# Side-chain swaps in a nanobody against a Deinococcus PqqD family protein

The starting design is a 126-residue nanobody (VHH) modelled against the strands of a PqqD family protein from Deinococcus, with CDR3 reaching to a neighboring helix. Structures and effects on binding are all computational calls drawn from predictions of the interface, and none is measured.

Target sequence: MWEAHPEVLVTDLGDELVLMHTGSSQMFQLNGSGRVVWQALPATTRQIASTLTGAFEVEDSQAERDADTLLADLEAKNLIQRR

Starting nanobody: QVQLVESGGGLVQAGGSLRLSCAASGLTSDRVIMAWFRRAPGKEREFVAAIIWYVGVTYYADSVKGRFTISRDHAKNTVSLQMNSLRPEDTAVYYCAAPLGNDRPVFNVNDNADYWGQGTRVTVSA

Predicted structure:
């Protein structure tokens, strides 16, 4: 199960998020599917994939690949962690 | 046509203060993040401070927190960086930057600013 990293500050701009990792001073913007995924946290990869199919016109297998890719990217950026 | 012009750099003794200014023109989005970065001699560019133009929320690097203040002036279309209690380690060229979001799910602002000013030099002597 994935959760937001506790050192991340979030500012919600309505259709996108601005994230600040206070430990690294790195800032990120999340838009579109990135924002949708973030707001579903905490969640499993499968729950994230279901969220993507519910919000976008994508097939189940593509949603699973997109979820895997996005979650790996967020983890590499230290924005999410395993619970 | 986005243009960013920094000013206010100079030579100052440790413990002193400087105020940097960044005049912005040609910005077409109200979701602009305006930021200050710096590059010290022989080092990579590092984040200093940012402000979200529309809402005024600010972010600071740990190394400057409590000493530097970023602010914006909507009427003048400027962003300022008030630098207090300056240290020799603050010596750098300071850049104003305006990362414009792109259509990616996750976008690292620190590495991908689309517009940069020319820089203004700050030298802090011991």
């Amino acid at each position: 199960m994935w959760e937001a990293h506790p050192e991340v500050l979030v500012t919600d701009l309505g259709d996108e998020l601005v994230l600040m990792h206070t430990g690294s001073s790195q800032m990120f913007q999340l838009n579109g599917s990135g924002r949708v995924v973030w707001q579903a946290l905490p969640a499993t990869t499968r729950q994230i994939a279901s969220t993507l199919t519910g919000a976008f016109e994508v097939e189940d297998s593509q949603a699973e690949r997109d979820a895997d890719t996005l979650l790996a990217d967020l983890e590499a950026k230290n924005l999410i962690q395993r619970r | 046509q986005v243009q960013l012009v920094e000013s206010g750099g100079g030579l100052v003794q440790a413990g002193g203060s400087l105020r940097l200014s960044c005049a912005a023109s040609g910005l077409t989005s109200d979701r602009v993040i305006m930021a200050w970065f710096r590059r010290a001699p022989g080092k990579e560019r590092e984040f200093v401070a940012a402000i979200i133009w529309y809402v005024g929320v600010t972010y600071y690097a740990d190394s400057v927190k409590g000493r530097f203040t970023i602010s914006r002036d909507h009427a003048k279309n400027t962003v300022s960086l008030q630098m207090n209690s300056l240290r020799p380690e603050d010596t750098a060229v300071y850049y104003c930057a305006a990362p414009l979001g792109n259509d990616r799910p996750v976008f690292n602002v620190n590495d991908n600013a689309d517009y940069w000013g020319q820089g203004t030099r700050v030298t802090v002597s011991a």

Numbering is sequential along each chain and follows no antibody scheme. In CDR3, P105, F107 and V109 pair their backbones with target N31, Q29 and M27, while V106 rests against target L30, L74 and K77. CDR2 covers a largely nonpolar patch formed by target T11, L13, V18, M20 and M27, helped by CDR1 I33 and framework F47. R31 of CDR1 forms a salt bridge with target D15.

Each round applies its swaps to the parent, the best design so far, and is compared with it.

## Round 1: R31K and N108M

For R31K with N108M, the predicted call is little change in binding, so the parent stays. Lysine retains the positive charge and the salt bridge to target D15. In CDR3, methionine gives up a hydrogen bond to target Q26 but lies against both Q26 and F28, which may compensate.

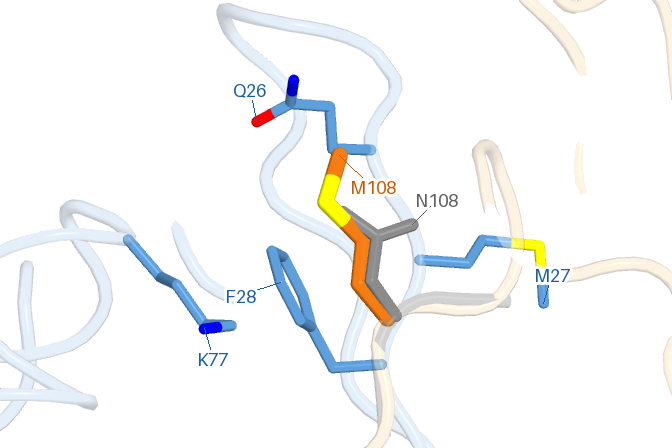
N108M beside target Q26, M27, F28 and K77, with the old side chain gray, the new one orange and target residues blue. In every panel, a dashed line is a polar contact in that particular model; the description keeps to bonds found in a majority of the models.

## Round 2: R31G and D103I

The R31G and D103I variant is predicted to bind worse and is dropped. Glycine cannot form the salt bridge to target D15, and isoleucine puts a nonpolar group where CDR3 D103 only grazes target N31. The variant cannot be placed reliably on the target, so either explanation is tentative.

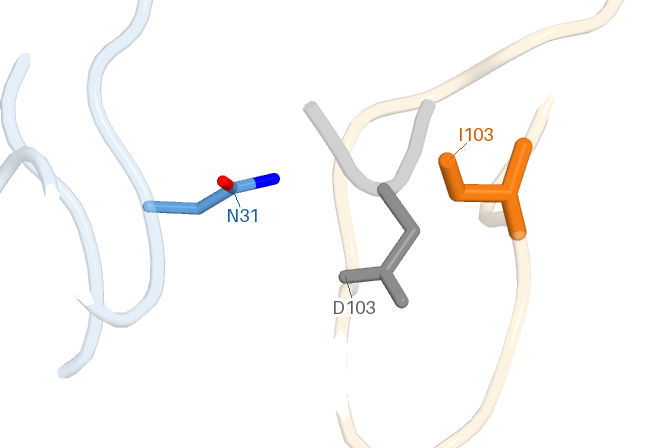
D103I near target N31, with the variant laid onto the parent's pose.

## Round 3: I52V and N110S

Introduced together, I52V and N110S are about neutral for predicted binding and are not kept. The shorter valine loses target T11 but retains L13 and V18. Serine still hydrogen bonds to the backbone of target M27, though no longer to S25. Both positions seem to tolerate modest trimming.

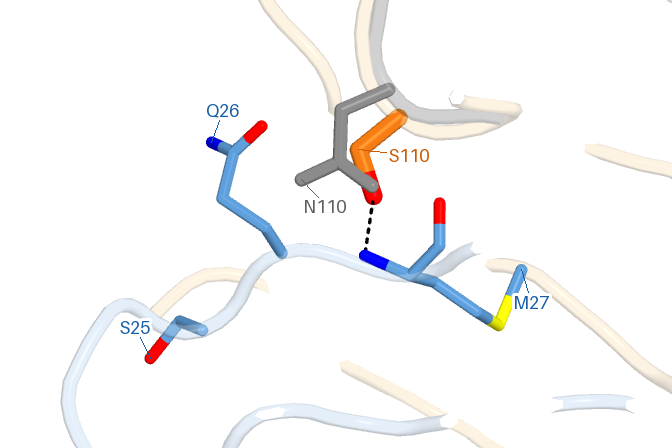
N110S beside target S25, Q26 and M27.

## Round 4: G101F and F107V

The computed effect of G101F with F107V on binding is strongly favorable, and this variant becomes the parent. Where glycine hardly reaches target Q29, F101 spreads across target L13, E16, V18 and Q29. V107 sheds the old ring's packing on target Q29 but preserves the backbone pairing. Newly buried surface at position 101 is a plausible source of the gain, although the swaps are not tested separately.

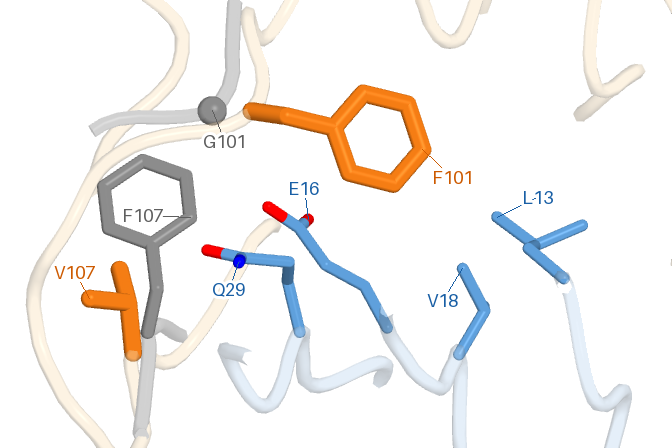
G101F and F107V with target L13, E16, V18 and Q29.

## Round 5: F101L and R104D

For F101L with R104D, the prediction is reduced binding, and the parent stands. Leucine retains target Q29 but loses L13, E16 and V18 without finding new partners. Aspartate keeps the backbone hydrogen bond to target N31 while reversing the charge. The unreplaced packing, the added negative charge or both could be responsible.

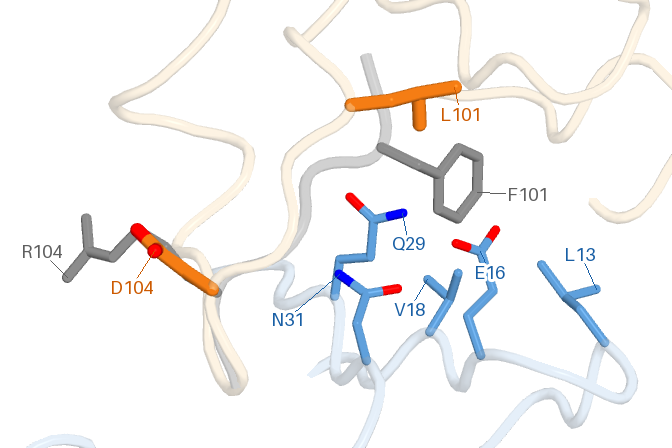
F101L and R104D with target L13, E16, V18, Q29 and N31.

## Round 6: V106L and V109I

The V106L and V109I variant shows no clear gain or loss in predicted binding and is set aside. Leucine stays against target F28, L30, D73 and L74 but leaves L70 and K77. Isoleucine reproduces valine's contacts along target M27 to Q29. Preserving nonpolar character may be enough here.

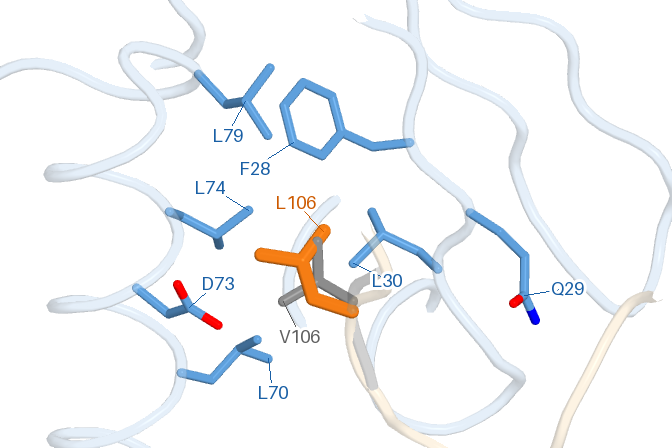
V106L among target F28, Q29, L30, L70, D73, L74 and L79.

## Round 7: Y54S and A113M

Introduced into the parent, Y54S and A113M are a large improvement for predicted binding, and both carry forward. CDR2 position 54 only brushes target L13 before and after. In CDR3, M113 just reaches target M27, where alanine has no lasting contact. Binder I33 gains target V18, while F101 loses target L13, V18 and Q29. These contacts do not explain the gain.

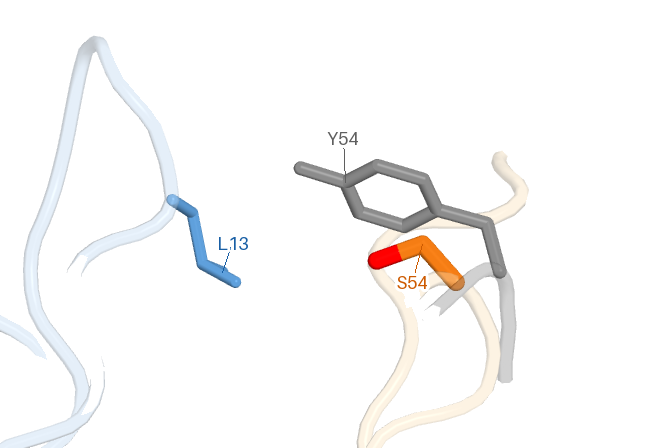
Y54S near target L13.

## Round 8: R104G and V106F

The modelled effect of R104G with V106F on binding is essentially null, leaving the parent in place. Glycine still bonds to target N31 through its backbone, suggesting that the arginine side chain is dispensable. Phenylalanine keeps valine's partners between strand and helix and adds target L79, while neighboring P105 loses target L70.

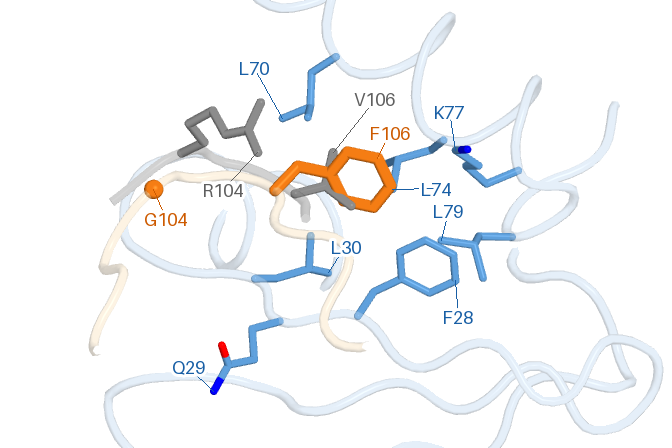
V106F and R104G with target F28, Q29, L30, L70, L74, K77 and L79.

## Round 9: V107T and N108D

For V107T with N108D, the predicted call is about the same binding, and neither is adopted. Threonine, close to valine in shape, maintains the backbone pairing with target Q29. Aspartate stays on target F28 but loses the hydrogen bond to target Q26. Binder N110 picks up such a bond, perhaps offsetting the loss.

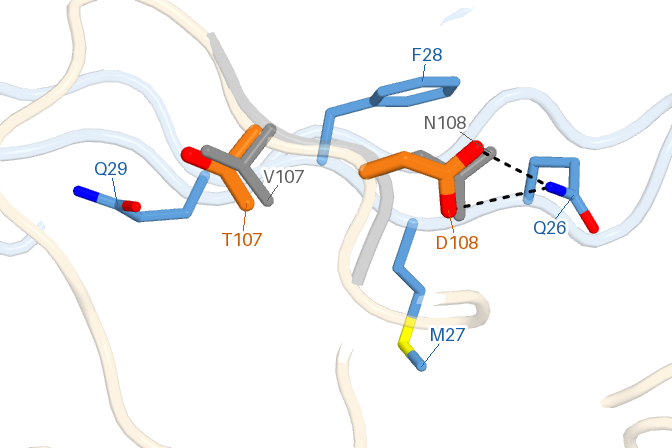
N108D and V107T along target Q26, M27, F28 and Q29.

## Round 10: I33P and V57A

The I33P and V57A variant is predicted to bind far worse and is discarded. I33 lies against target V18 and Q29, whereas proline makes no consistent contact. Proline also lacks a backbone NH and might distort the end of CDR1. In CDR2, alanine still meets target T11, so position 33 is the likelier cause, though this is unproven.

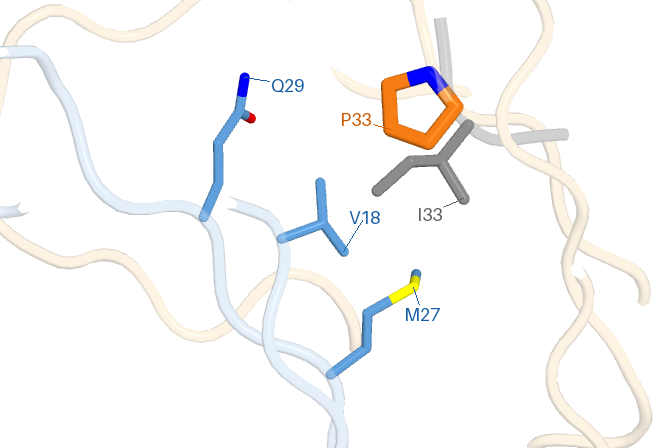
I33P near target V18, M27 and Q29.

## Round 11: P99F and R104T

Introduced together, P99F and R104T improve predicted binding and give the next parent. Unlike proline, F99 rests on target Q29, and nearby F101 regains target L13, V18 and Q29. T104 bonds backbone to backbone with target N31. The pair may seat CDR3 more fully on the strands, even though V106 loses target F28.

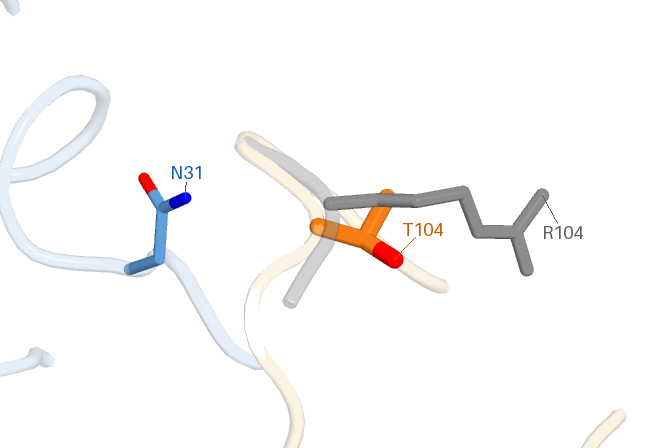
R104T beside target N31.

## Round 12: F99Y and T104G

The computed effect of F99Y with T104G on binding is negligible, so the parent remains. Tyrosine keeps the ring on target Q29 and adds a hydrogen bond to it. G104 and D103 lose their bonds to target N31, while binder N102 gains one. These polar exchanges may roughly cancel.

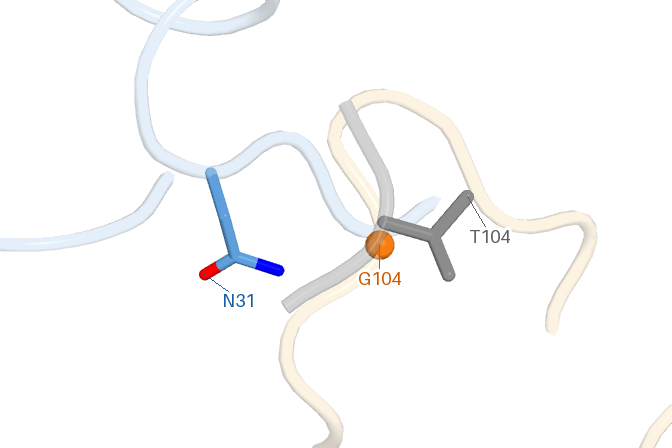
T104G beside target N31.

## Round 13: T104N and M113V

For T104N with M113V, the prediction is no real change in binding, and the parent is retained. Asparagine preserves the backbone bond to target N31. Valine loses methionine's marginal touch on target M27, which suggests that this contact contributes little.

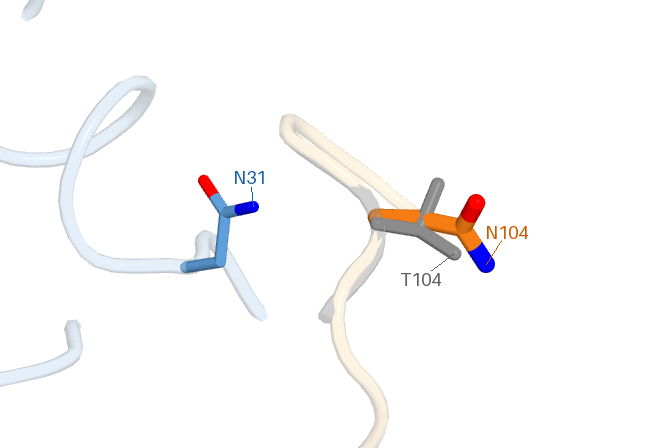
T104N beside target N31.

## Round 14: V57L and V106N

The V57L and V106N variant is expected to bind worse and is dropped. Leucine meets target T11 as valine does. N106 gains hydrogen bonds to target D73 and K77 but leaves L70 and L74, and binder D103 and T104 lose their bonds to target N31. A polar amide probably suits this leucine-lined site poorly, although V57L may contribute.

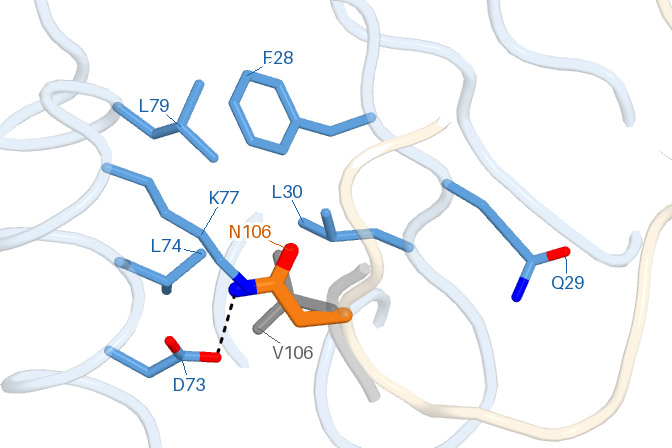
V106N among target F28, Q29, L30, D73, L74, K77 and L79.

## Round 15: V106T and N108L

Introduced into the parent, V106T and N108L are a setback for predicted binding and are not kept. Threonine hydrogen bonds to target D73 and stays on L30, but loses L70, L74 and K77. Leucine trades the hydrogen bond to target Q26 for packing, as methionine does in round 1 without evident cost. That points toward the hydroxyl at 106, whose new bond may not repay the lost nonpolar contact.

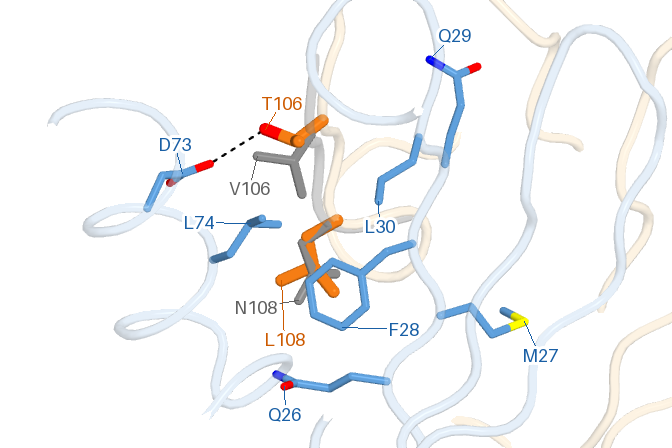
V106T and N108L with target Q26 through L30, D73 and L74.

## Round 16: F101K and D111Q

The modelled effect of F101K with D111Q on binding is close to null, and the parent stays. Lysine abandons the ring's contacts with target L13, V18 and Q29, instead forming a salt bridge with target D15 and lying along E16. Charge pairing may substitute for packing here. CDR3 position 111 only skims target Q26 in either form.

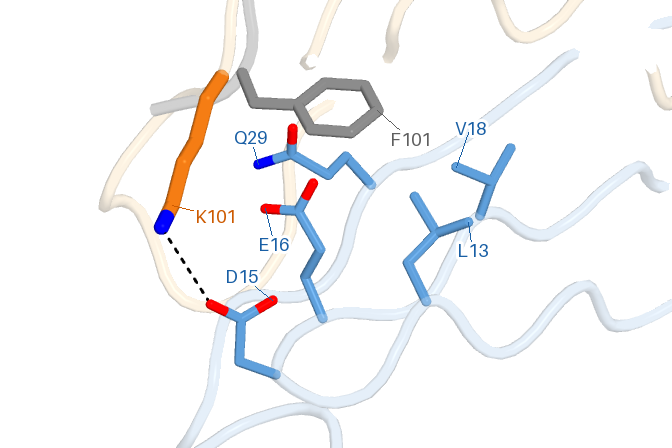
F101K with target L13, D15, E16, V18 and Q29.

## Round 17: T104G and N108P

For T104G with N108P, the predicted call is similar binding, so neither carries forward. The backbone bond from position 104 moves from target N31 to Q29, while binder N102 gains bonds to both. Proline loses the hydrogen bond to target Q26 but keeps F28 and reaches K77. The loop appears able to rearrange its polar contacts cheaply.

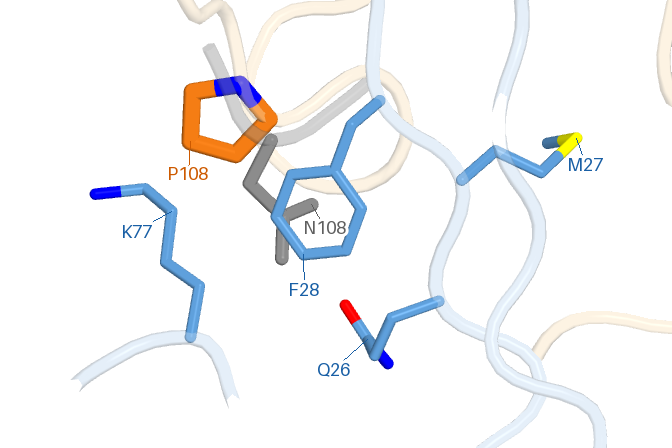
N108P with target Q26, M27, F28 and K77.

## Round 18: I33A and N110M

The I33A and N110M variant is predicted to bind worse and is set aside. Alanine no longer reaches target V18. Methionine leans on target M27, but its side chain cannot replace asparagine's hydrogen bonds to the backbone of target S25 and M27. Binder F47 and A50 also come off target M27. Either swap could account for the decline.

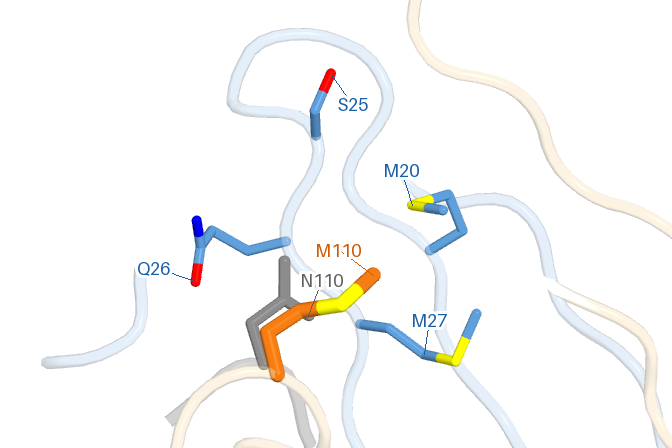
N110M with target M20, S25, Q26 and M27.

## Round 19: T104S and D111Y

Introduced together, T104S and D111Y are about neutral for predicted binding, and the parent is unchanged. Serine keeps the backbone bond to target N31 and adds one to Q29. Tyrosine settles against target Q26, which aspartate scarcely touches. The added contacts bring no evident benefit.

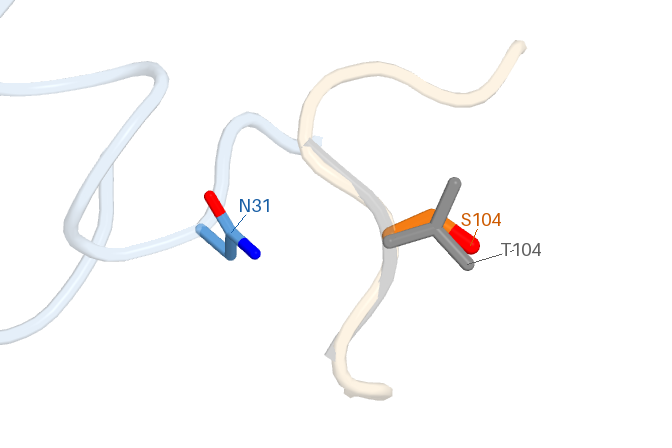
T104S beside target N31.

## The design with Y54S, P99F, G101F, R104T, F107V and A113M

The best design overall is the round 11 variant, which also carries the swaps from rounds 4 and 7. It is predicted to bind far better than the start, and its interface is modelled with confidence.

Final nanobody: QVQLVESGGGLVQAGGSLRLSCAASGLTSDRVIMAWFRRAPGKEREFVAAIIWSVGVTYYADSVKGRFTISRDHAKNTVSLQMNSLRPEDTAVYYCAAFLFNDTPVVNVNDNMDYWGQGTRVTVSA

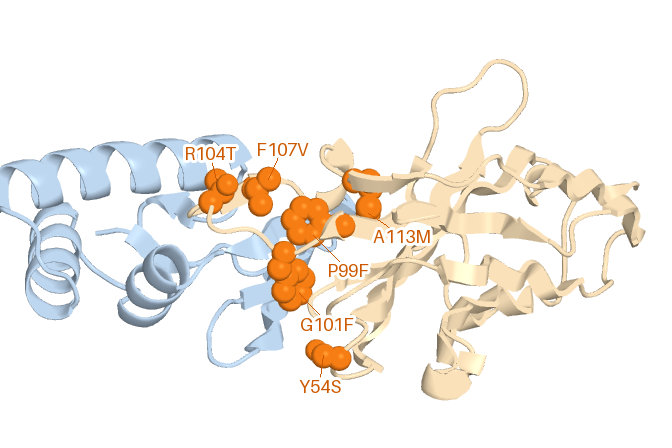
The whole final complex, with the target pale blue, the binder pale orange and side chains that differ from the start as orange spheres.

## What the predictions favor against this target

The predictions favor a CDR3 that pairs its backbone with target M27, Q29 and N31 through binder positions 109, 107 and 105. Alongside it, binder F47, A50, I52, V55, V57 and Y59 cover the target's nonpolar strand surface.

Position 106 is best served by a nonpolar side chain between target L30 and the helix bearing L70 and L74, with valine, leucine and phenylalanine all accommodated. The better designs keep isoleucine at 33 and a small hydrogen-bonding residue at 110. They also carry an aromatic ring at 99 against target Q29, and either phenylalanine at 101 for packing or lysine to pair with target D15. S54 and M113 accompany a large predicted gain that remains unexplained. Position 108 accepts varied side chains, as does 111, and 104 accepts several because it acts mainly through its backbone.

The predictions argue against polar residues at 106, proline or alanine at 33, and methionine at 110, as well as R31G with D103I and F101L with R104D. Because every swap is tested with a partner, each preference for a single position is an inference.